# Fitting an antibody to a helical face of the mitomycin resistance protein

How does an antibody hold a surface where a few greasy side chains sit among glutamines, arginines and aspartates? Covering the greasy ones helps, but every polar group buried along the way loses water and needs a new partner. That is the problem at this site on the bacterial mitomycin resistance protein. The structures and outcomes here all come from computer prediction, and real binding may differ.

The target sequence: MTHRDIAQFADIPNVGPATIKDLRTIGIHSPKDLIGQDPYQLYVRLCQLTNSRHDPCTLDIFMAAVSYMDGGPAQKWWEFSAERKRLLS

The starting antibody Fv: VH: EVQLVQSGAEVKKPGASVKVSCKASGYTFTSYQMHWVRQAPGQGLEWIGYINPASGGATYRRKFQGRVTMTADTSTSTVYMELSSLRSEDTAVYYCARLKRLSGTNGLDYWGQGTLVTVSS VL: DVQVTQSPSSLSASVGDRVTITCRSSQSLDQNLVKKLLSWYLHKPGKAPQLLIYEASTRASGVPDRFSGSGSGTDFTLTISSLQPEDFATYYCQQFYVTTYTFGQGTKVEIK

Folding the sequences together gives this model.
């Protein structure tokens, strides 16, 4: 519908090489795989697969990336920190 | 107002396939994962997998990998689950269920009425 | 796959009894994350399952306050403070791990 049609992870705001590695680790192999995802589930999956707690800002970056692919505006990842703190409290 | 309405009961022979439908209404179909859960006679609930209707991406429990296919038709707000190479132990009531969207919970908040699939020779 | 183990497998109780069911997760993650991944369901024969509790302790809409959930570490409990006739059912916990959603084996609550 209004979802973004992007072929390259690098064209997603806030998504750099480290985030691309994390996304591939959790089975997100192309930008379209982010559409309709729950960023909290993505973050938890990463922690579970790596058996470690990741920096909470990783969740902010996933929120920004999913929002963008779902058709939302380009936003800085730190704009999602309040929502992340609510989810992790 | 949220409703999940499933197709009717099916009787199948071993080796056949079955395709169960689940029509959603009362919410934005593409915004929620749709899960499938079954219960065989005398058994507990068993999760089969889910589909993300927005992307068409599906994830299956390893036990069903290779025998199950889930698809979504956004024009009719309907999810399908096809199970192939049926065995008698696949006899069960099959449910579709919507994952609650808010905050990454694993709560399946609305369920279909169930579809009995009987596999017998 | 993460295993989710319920106890007891069944119990007999009378109307008005306090009932406690436990669910243990084999996950090794931070308990705040494990709480967010745990839900409880009620299932009666011939009916679809019903979500009771999500995020370990949050009641779903329309669920009576006699149902409560709690958890510590990887151990979670569902408590029914005063059992009613409509509460005789099988109860399941469910947990998310990676891409899978695993149900416990169920706890059947029967009339004594």

Numbering is sequential along each chain. Binder residues carry a VH or VL label, and unlabelled residues are the target's.

At the start, the VL loops cover the target helix from Tyr40 to Leu49, while VH reaches Ile35, Gly36, Gln41 and Leu87. Each step applies several script-chosen changes to the parent sequence, meaning the best design so far.

## The central helix and the CDR-H2 edge

With VH Leu102→Tyr/VL Leu29→Phe/VL Phe96→Tyr, the binder's predicted hold on the target tightens. VL Leu29 meets only Gln48, whereas the broader phenylalanine also covers Cys47, Asn51 and Ser52. VL Tyr96 trades packing on Val44 for packing on Gln41 and a hydrogen bond to Arg45. VH Tyr102 just grazes Asp38, so the VL changes look the likelier contributors. All three carry forward.

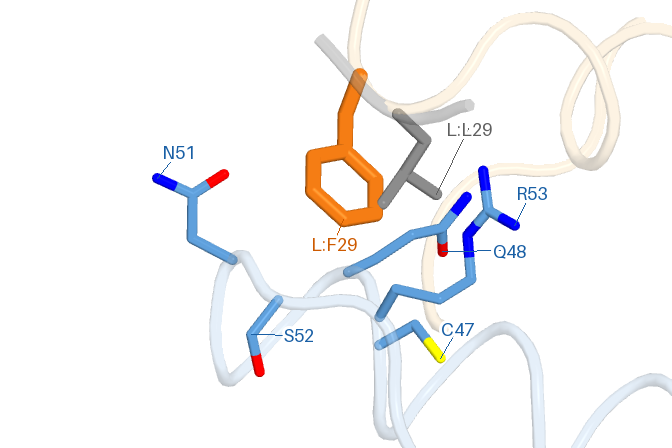
VL Leu29→Phe beside Cys47, Gln48, Asn51 and Ser52, with the old side chain gray, the new one orange and target residues blue. Each close-up shows one of several predicted models, with close polar atoms joined by dashes; the description keeps to bonds found in a majority of the models.

Given VH Tyr50→Phe/VH Asn52→Asp/VL Leu37→Ile, the binder is predicted to bind worse, so the parent sequence stays. VH Asn52 loses its hydrogen bond to the Ile35 backbone, plausibly because aspartate lacks the amide's donor. VL Ile37 keeps Val44 but gives up Tyr40, VH Phe50 loses a faint touch on Arg45, and the antibody shifts.

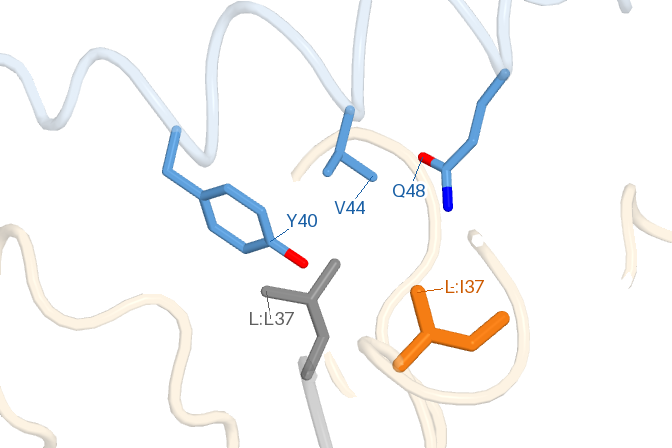
VL Leu37→Ile with Tyr40, Val44 and Gln48.

When VH Ser55→Asp/VH Gly104→Ile/VH Thr105→Asn is applied, binding is expected to weaken. VH position 55 moves from Lys32 to Gly36, and VH Ile104 reaches Val44. But the antibody settles differently, taking VH Asn52 and VH Ala54 off Ile35, which may outweigh the new packing.

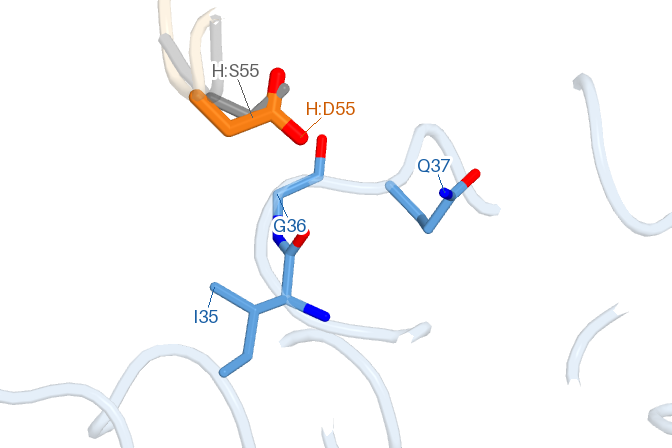
VH Ser55→Asp near Ile35, Gly36 and Gln37, with the old binder overlaid on the new pose.

The predicted affinity conferred by VH Ser55→Trp/VL Tyr96→Val/VL Tyr97→Glu trails that of the parent sequence. The tryptophan lies against His3, Ile35 and Gly36, but the pose moves and VH Asn52 again loses its hydrogen bond. VL Val96 cannot bond to Arg45, and VL Glu97 only brushes Gln48, where the ring used to rest.

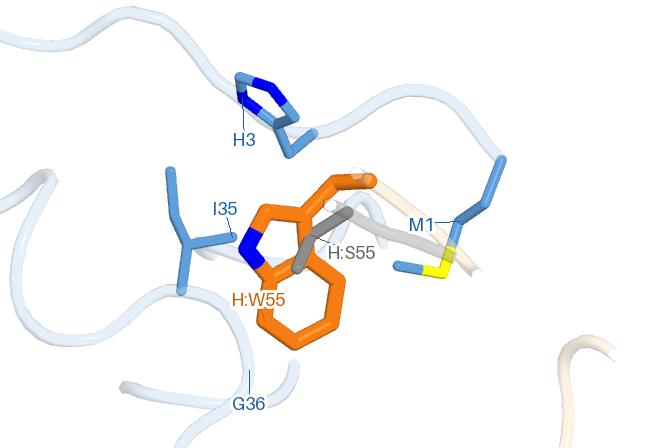
VH Ser55→Trp near His3, Ile35 and Gly36, with the old binder overlaid on the new pose.

## CDR-H3 and the VL loops

VH Arg101→Gly/VH Tyr102→Phe/VL Leu33→Asp is worth a look, because it is predicted to impair binding severely. No reliable pose emerges, so we can reason only from the parent sequence. There VH Arg101 forms a salt bridge with Asp70 and bonds to the Gln37 backbone, while VL Leu33 covers Val44. Glycine removes that charged side chain, and aspartate brings a charge to a greasy spot.

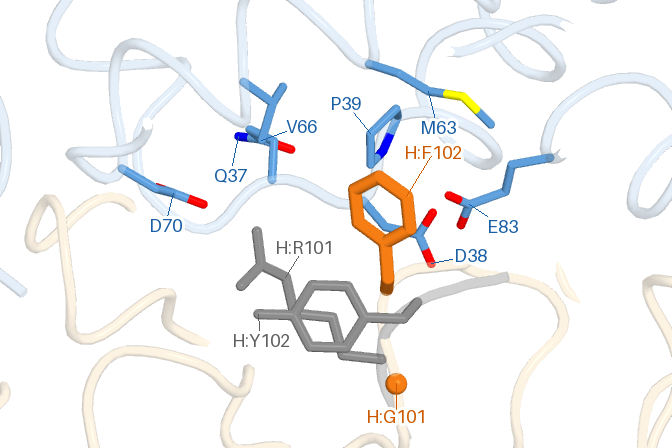
VH Arg101→Gly/VH Tyr102→Phe, overlaid on the parent pose near Gln37, Asp38 and Asp70.

With VH Asn106→Asp/VL Phe29→Leu/VL Thr99→Asp, the modelled hold loosens sharply, leaving no dependable structure. VH Asn106 has no steady partner to lose. The likelier costs are the VL ring over Cys47 and Asn51, and the packing of VL Thr99 against Arg45.

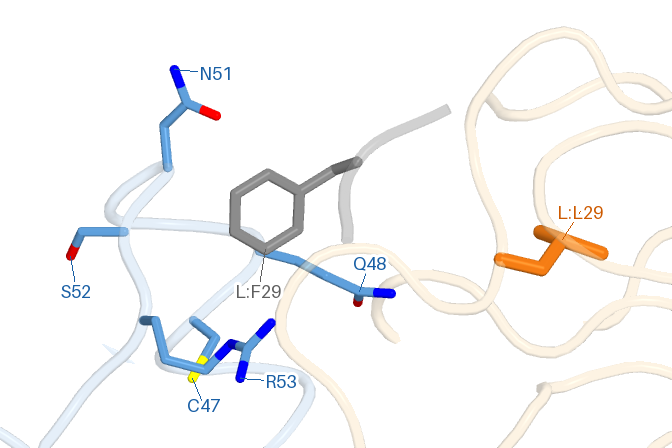
VL Phe29→Leu, overlaid on the parent pose near Cys47, Gln48 and Asn51.

If the binder is given VL Lys36→Asn/VL Tyr96→Ser/VL Val98→Phe, it is predicted to bind far worse, and its placement becomes uncertain. VL Val98 nestles against Leu49 while its backbone bonds to Arg45 and Gln48, a close fit that a ring may disrupt. Serine is probably too short to replace VL Tyr96, and asparagine may miss the bond from VL Lys36 to the Leu87 backbone.

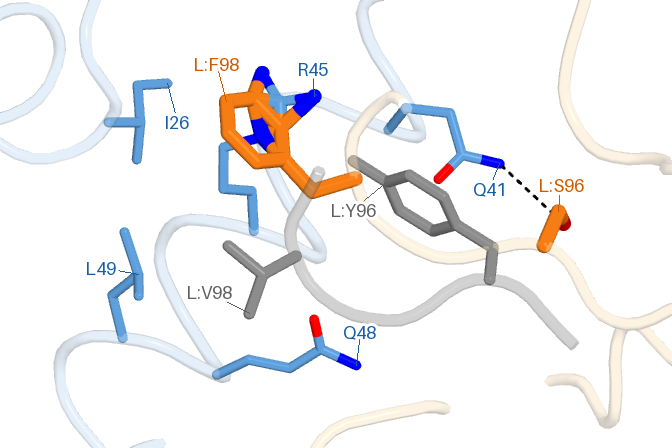
VL Tyr96→Ser/VL Val98→Phe with Gln41, Arg45, Gln48 and Leu49.

When VH Ser55→Arg/VH Ser103→Arg/VL Lys36→Leu is applied, binding is expected to weaken. VH Arg55 gains a salt bridge with Asp33. The other changes swap hydrogen bonds for packing: VH position 103 leaves Glu83 for Leu87, and VL position 36 leaves the Leu87 backbone for Leu88. Those polar losses may outweigh the bridge.

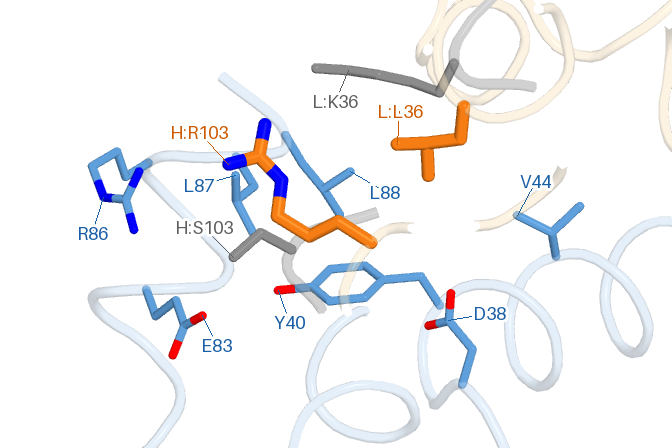
VH Ser103→Arg/VL Lys36→Leu with Tyr40, Glu83, Leu87 and Leu88.

The computed affinity with VH Leu99→Ile/VL Tyr96→Asn/VL Tyr101→Leu falls far below that of the parent sequence. The pose is unresolved, but all three original residues meet Gln41: VH Leu99 lightly, VL Tyr96 by packing and VL Tyr101 through a hydrogen bond. That glutamine is probably left poorly partnered.

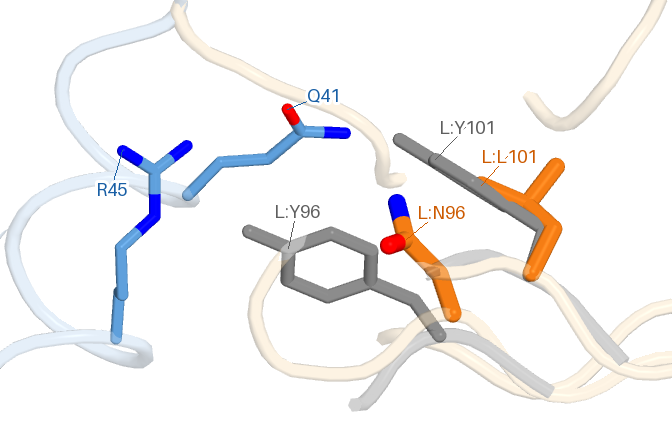
VL Tyr96→Asn/VL Tyr101→Leu, overlaid on the parent pose near Gln41 and Arg45.

## CDR-L1 and the two ends of the helix

VH Tyr50→Phe/VL Asp30→Pro/VL Leu33→Asn deserves a look, because it lowers predicted binding. Proline cannot keep the salt bridge from VL Asp30 to Arg53, and polar VL Asn33 leaves Val44. Nearby VL Phe29 also loses Cys47, Gln48 and Asn51, suggesting that these loop residues support one another.

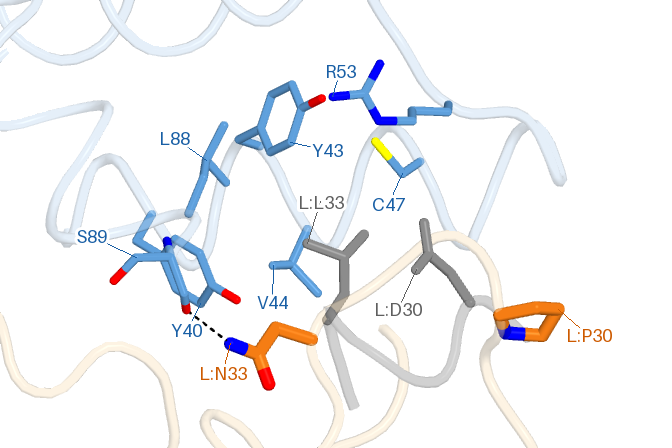
VL Asp30→Pro/VL Leu33→Asn with Tyr40, Val44 and Arg53.

With VH Asn52→Arg/VH Tyr102→Asp/VL Phe29→Met, the hold is predicted to loosen. VH Arg52 rests on Gln37 instead of bonding to Ile35, and VH position 102 still only skims Asp38. VL Met29 keeps Cys47 and Gln48 but misses Asn51 and Ser52, perhaps for want of a broad, flat face.

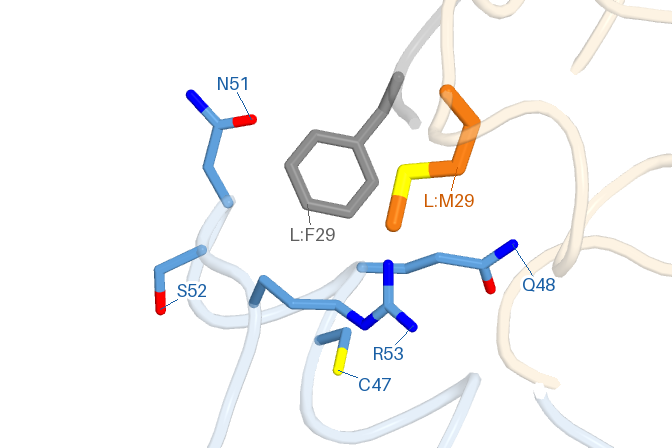
VL Phe29→Met with Cys47, Gln48, Asn51 and Ser52.

Given VH Leu99→Tyr/VH Arg101→Glu/VL Tyr96→Phe, the binder is expected to bind much worse. There is no trustworthy pose, but glutamate would face Asp70 with a like charge, and phenylalanine lacks the hydroxyl to bond with Arg45. The larger VH Tyr99 might also crowd Gln41.

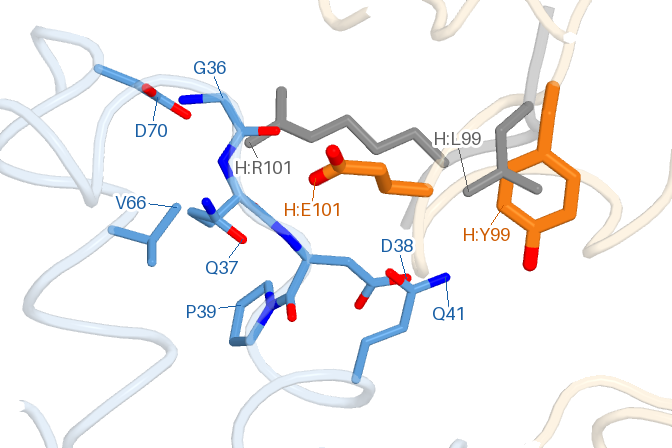
VH Leu99→Tyr/VH Arg101→Glu with Gln37, Gln41 and Asp70.

When VH Ser103→Arg/VH Gly104→Lys/VL Leu37→Arg is applied, predicted binding weakens greatly, and no clear pose remains. Long cations replace a serine bonded to Glu83, a glycine close to Tyr40 and Leu87, and a leucine covering Tyr40 and Val44. Crowding and buried charge are both plausible costs.

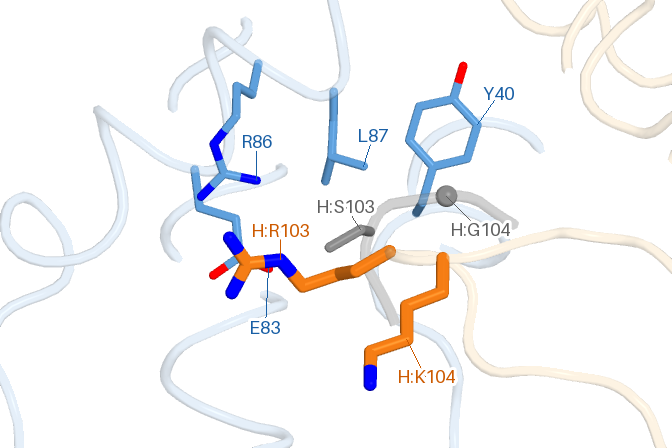
VH Ser103→Arg/VH Gly104→Lys, overlaid on the parent pose near Tyr40, Glu83, Arg86 and Leu87.

The expected affinity with VL Phe29→Leu/VL Gln31→Glu/VL Thr99→Asp trails far behind that of the parent sequence, with no settled pose. VL Gln31 has no stable contact, which points again to the lost ring or the replaced threonine. An aspartate near Arg45 sounds attractive, but it is only tried alongside VL Leu29, so their effects cannot be separated.

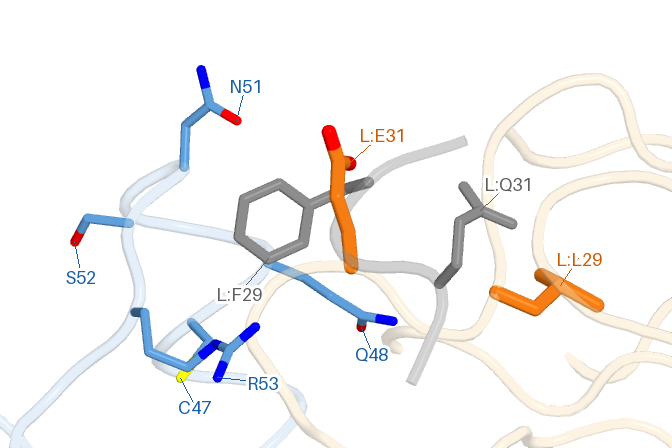
VL Phe29→Leu/VL Gln31→Glu, overlaid on the parent pose near Cys47, Asn51 and Arg53.

## The rim of the site and the helix face

VH Gly57→Arg/VL Val34→Leu/VL Lys35→Gln is worth a look, because it improves predicted binding. None of the old residues touches the target steadily. VH Arg57 now reaches Asp33 to form a salt bridge, while VL Leu34 and VL Gln35 graze Gln48 and Ser89 respectively. The bridge is a plausible cause, though no step isolates it. All three changes join the parent sequence.

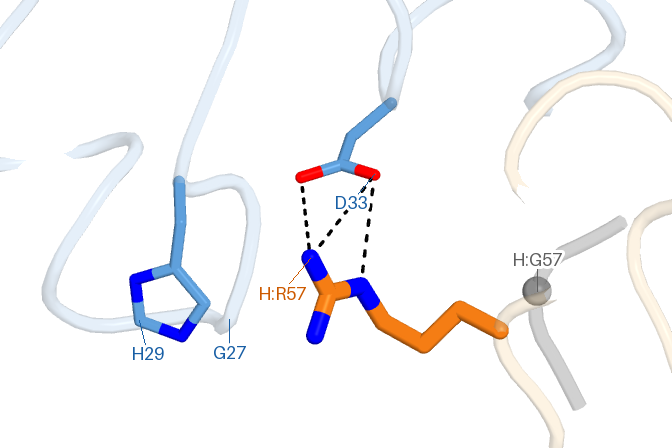
VH Gly57→Arg with Gly27, His29 and Asp33.

With VH Arg57→Tyr/VH Arg101→Pro/VL Tyr97→Arg, the computed hold loosens drastically, and the antibody cannot be placed reliably. The VH changes remove the charges that pair with Asp33 and Asp70, while VL loses the ring lying against Gln48.

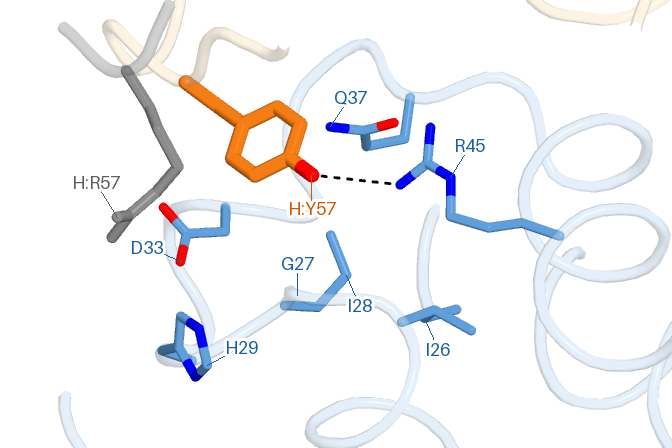
VH Arg57→Tyr with His29, Asp33 and Gln37.

If the binder is given VH Thr105→His/VL Lys36→Phe/VL Val98→Tyr, it is predicted to bind far worse, again without a firm pose. Replacing VL Lys36 removes a like charge near Arg86. However, that lysine and VH Thr105 already touch Tyr40, and VL Val98 sits against Gln48 and Leu49, so the new rings may not fit.

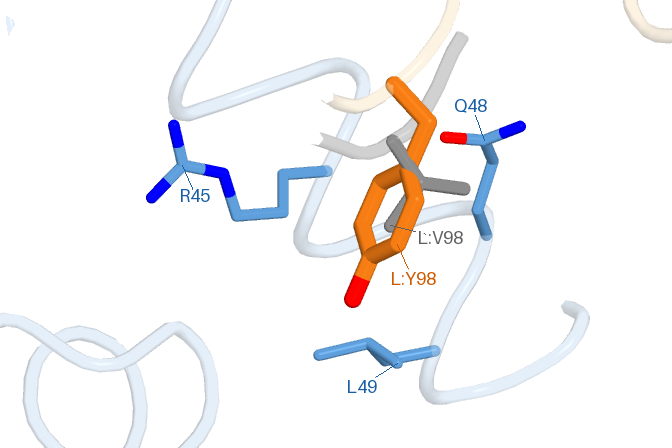
VL Val98→Tyr with Arg45, Gln48 and Leu49.

When VH Ala54→Asp/VH Arg57→Tyr/VL Leu37→Arg is applied, binding is expected to weaken severely. No credible pose is available, but tyrosine cannot keep the Asp33 salt bridge. The other changes put charges where nonpolar side chains meet Ile35, Tyr40 and Val44.

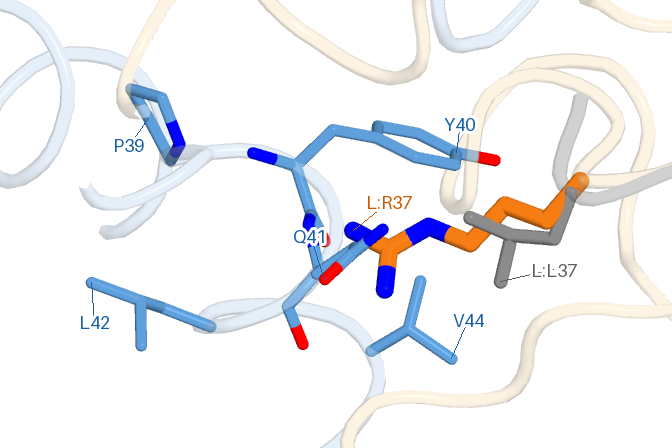
VL Leu37→Arg, overlaid on the parent pose near Tyr40, Gln41 and Val44.

## The whole interface

The best design carries VH Gly57→Arg/VH Leu102→Tyr/VL Leu29→Phe/VL Val34→Leu/VL Lys35→Gln/VL Phe96→Tyr. It is predicted to bind far better than the start, with moderate confidence in the modelled interface.

Its sequence: VH: EVQLVQSGAEVKKPGASVKVSCKASGYTFTSYQMHWVRQAPGQGLEWIGYINPASGRATYRRKFQGRVTMTADTSTSTVYMELSSLRSEDTAVYYCARLKRYSGTNGLDYWGQGTLVTVSS VL: DVQVTQSPSSLSASVGDRVTITCRSSQSFDQNLLQKLLSWYLHKPGKAPQLLIYEASTRASGVPDRFSGSGSGTDFTLTISSLQPEDFATYYCQQYYVTTYTFGQGTKVEIK

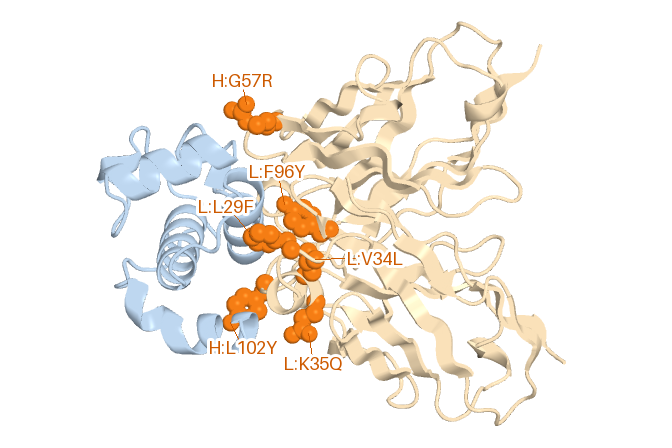
The final complex, with the target pale blue, the binder pale orange and side chains that differ from the start as orange spheres.

Because the changes come in groups, preferences at single positions are inferences. Along the central helix, the predictions favor nonpolar cover from VL Leu33 and VL Leu37 over Tyr40 and Val44, with an aromatic ring at VL position 29 by Cys47, Asn51 and Ser52. For the helix's polar groups, they favor VL Tyr96 bonding to Arg45, VL Tyr101 bonding to Gln41 and VL Tyr97 resting on Gln48. Compact VL Val98 and VL Thr99 complete that fit.

Around the edge, they favor matched charges: VH Arg57 with Asp33, VH Arg101 with Asp70 and VL Asp30 with Arg53. Small polar residues suit VH Asn52's place at the Ile35 backbone and VH Ser103's beside Glu83.

They disfavor charges on the greasy patches, rings at VL position 98, and new contacts gained at the expense of existing hydrogen bonds or salt bridges.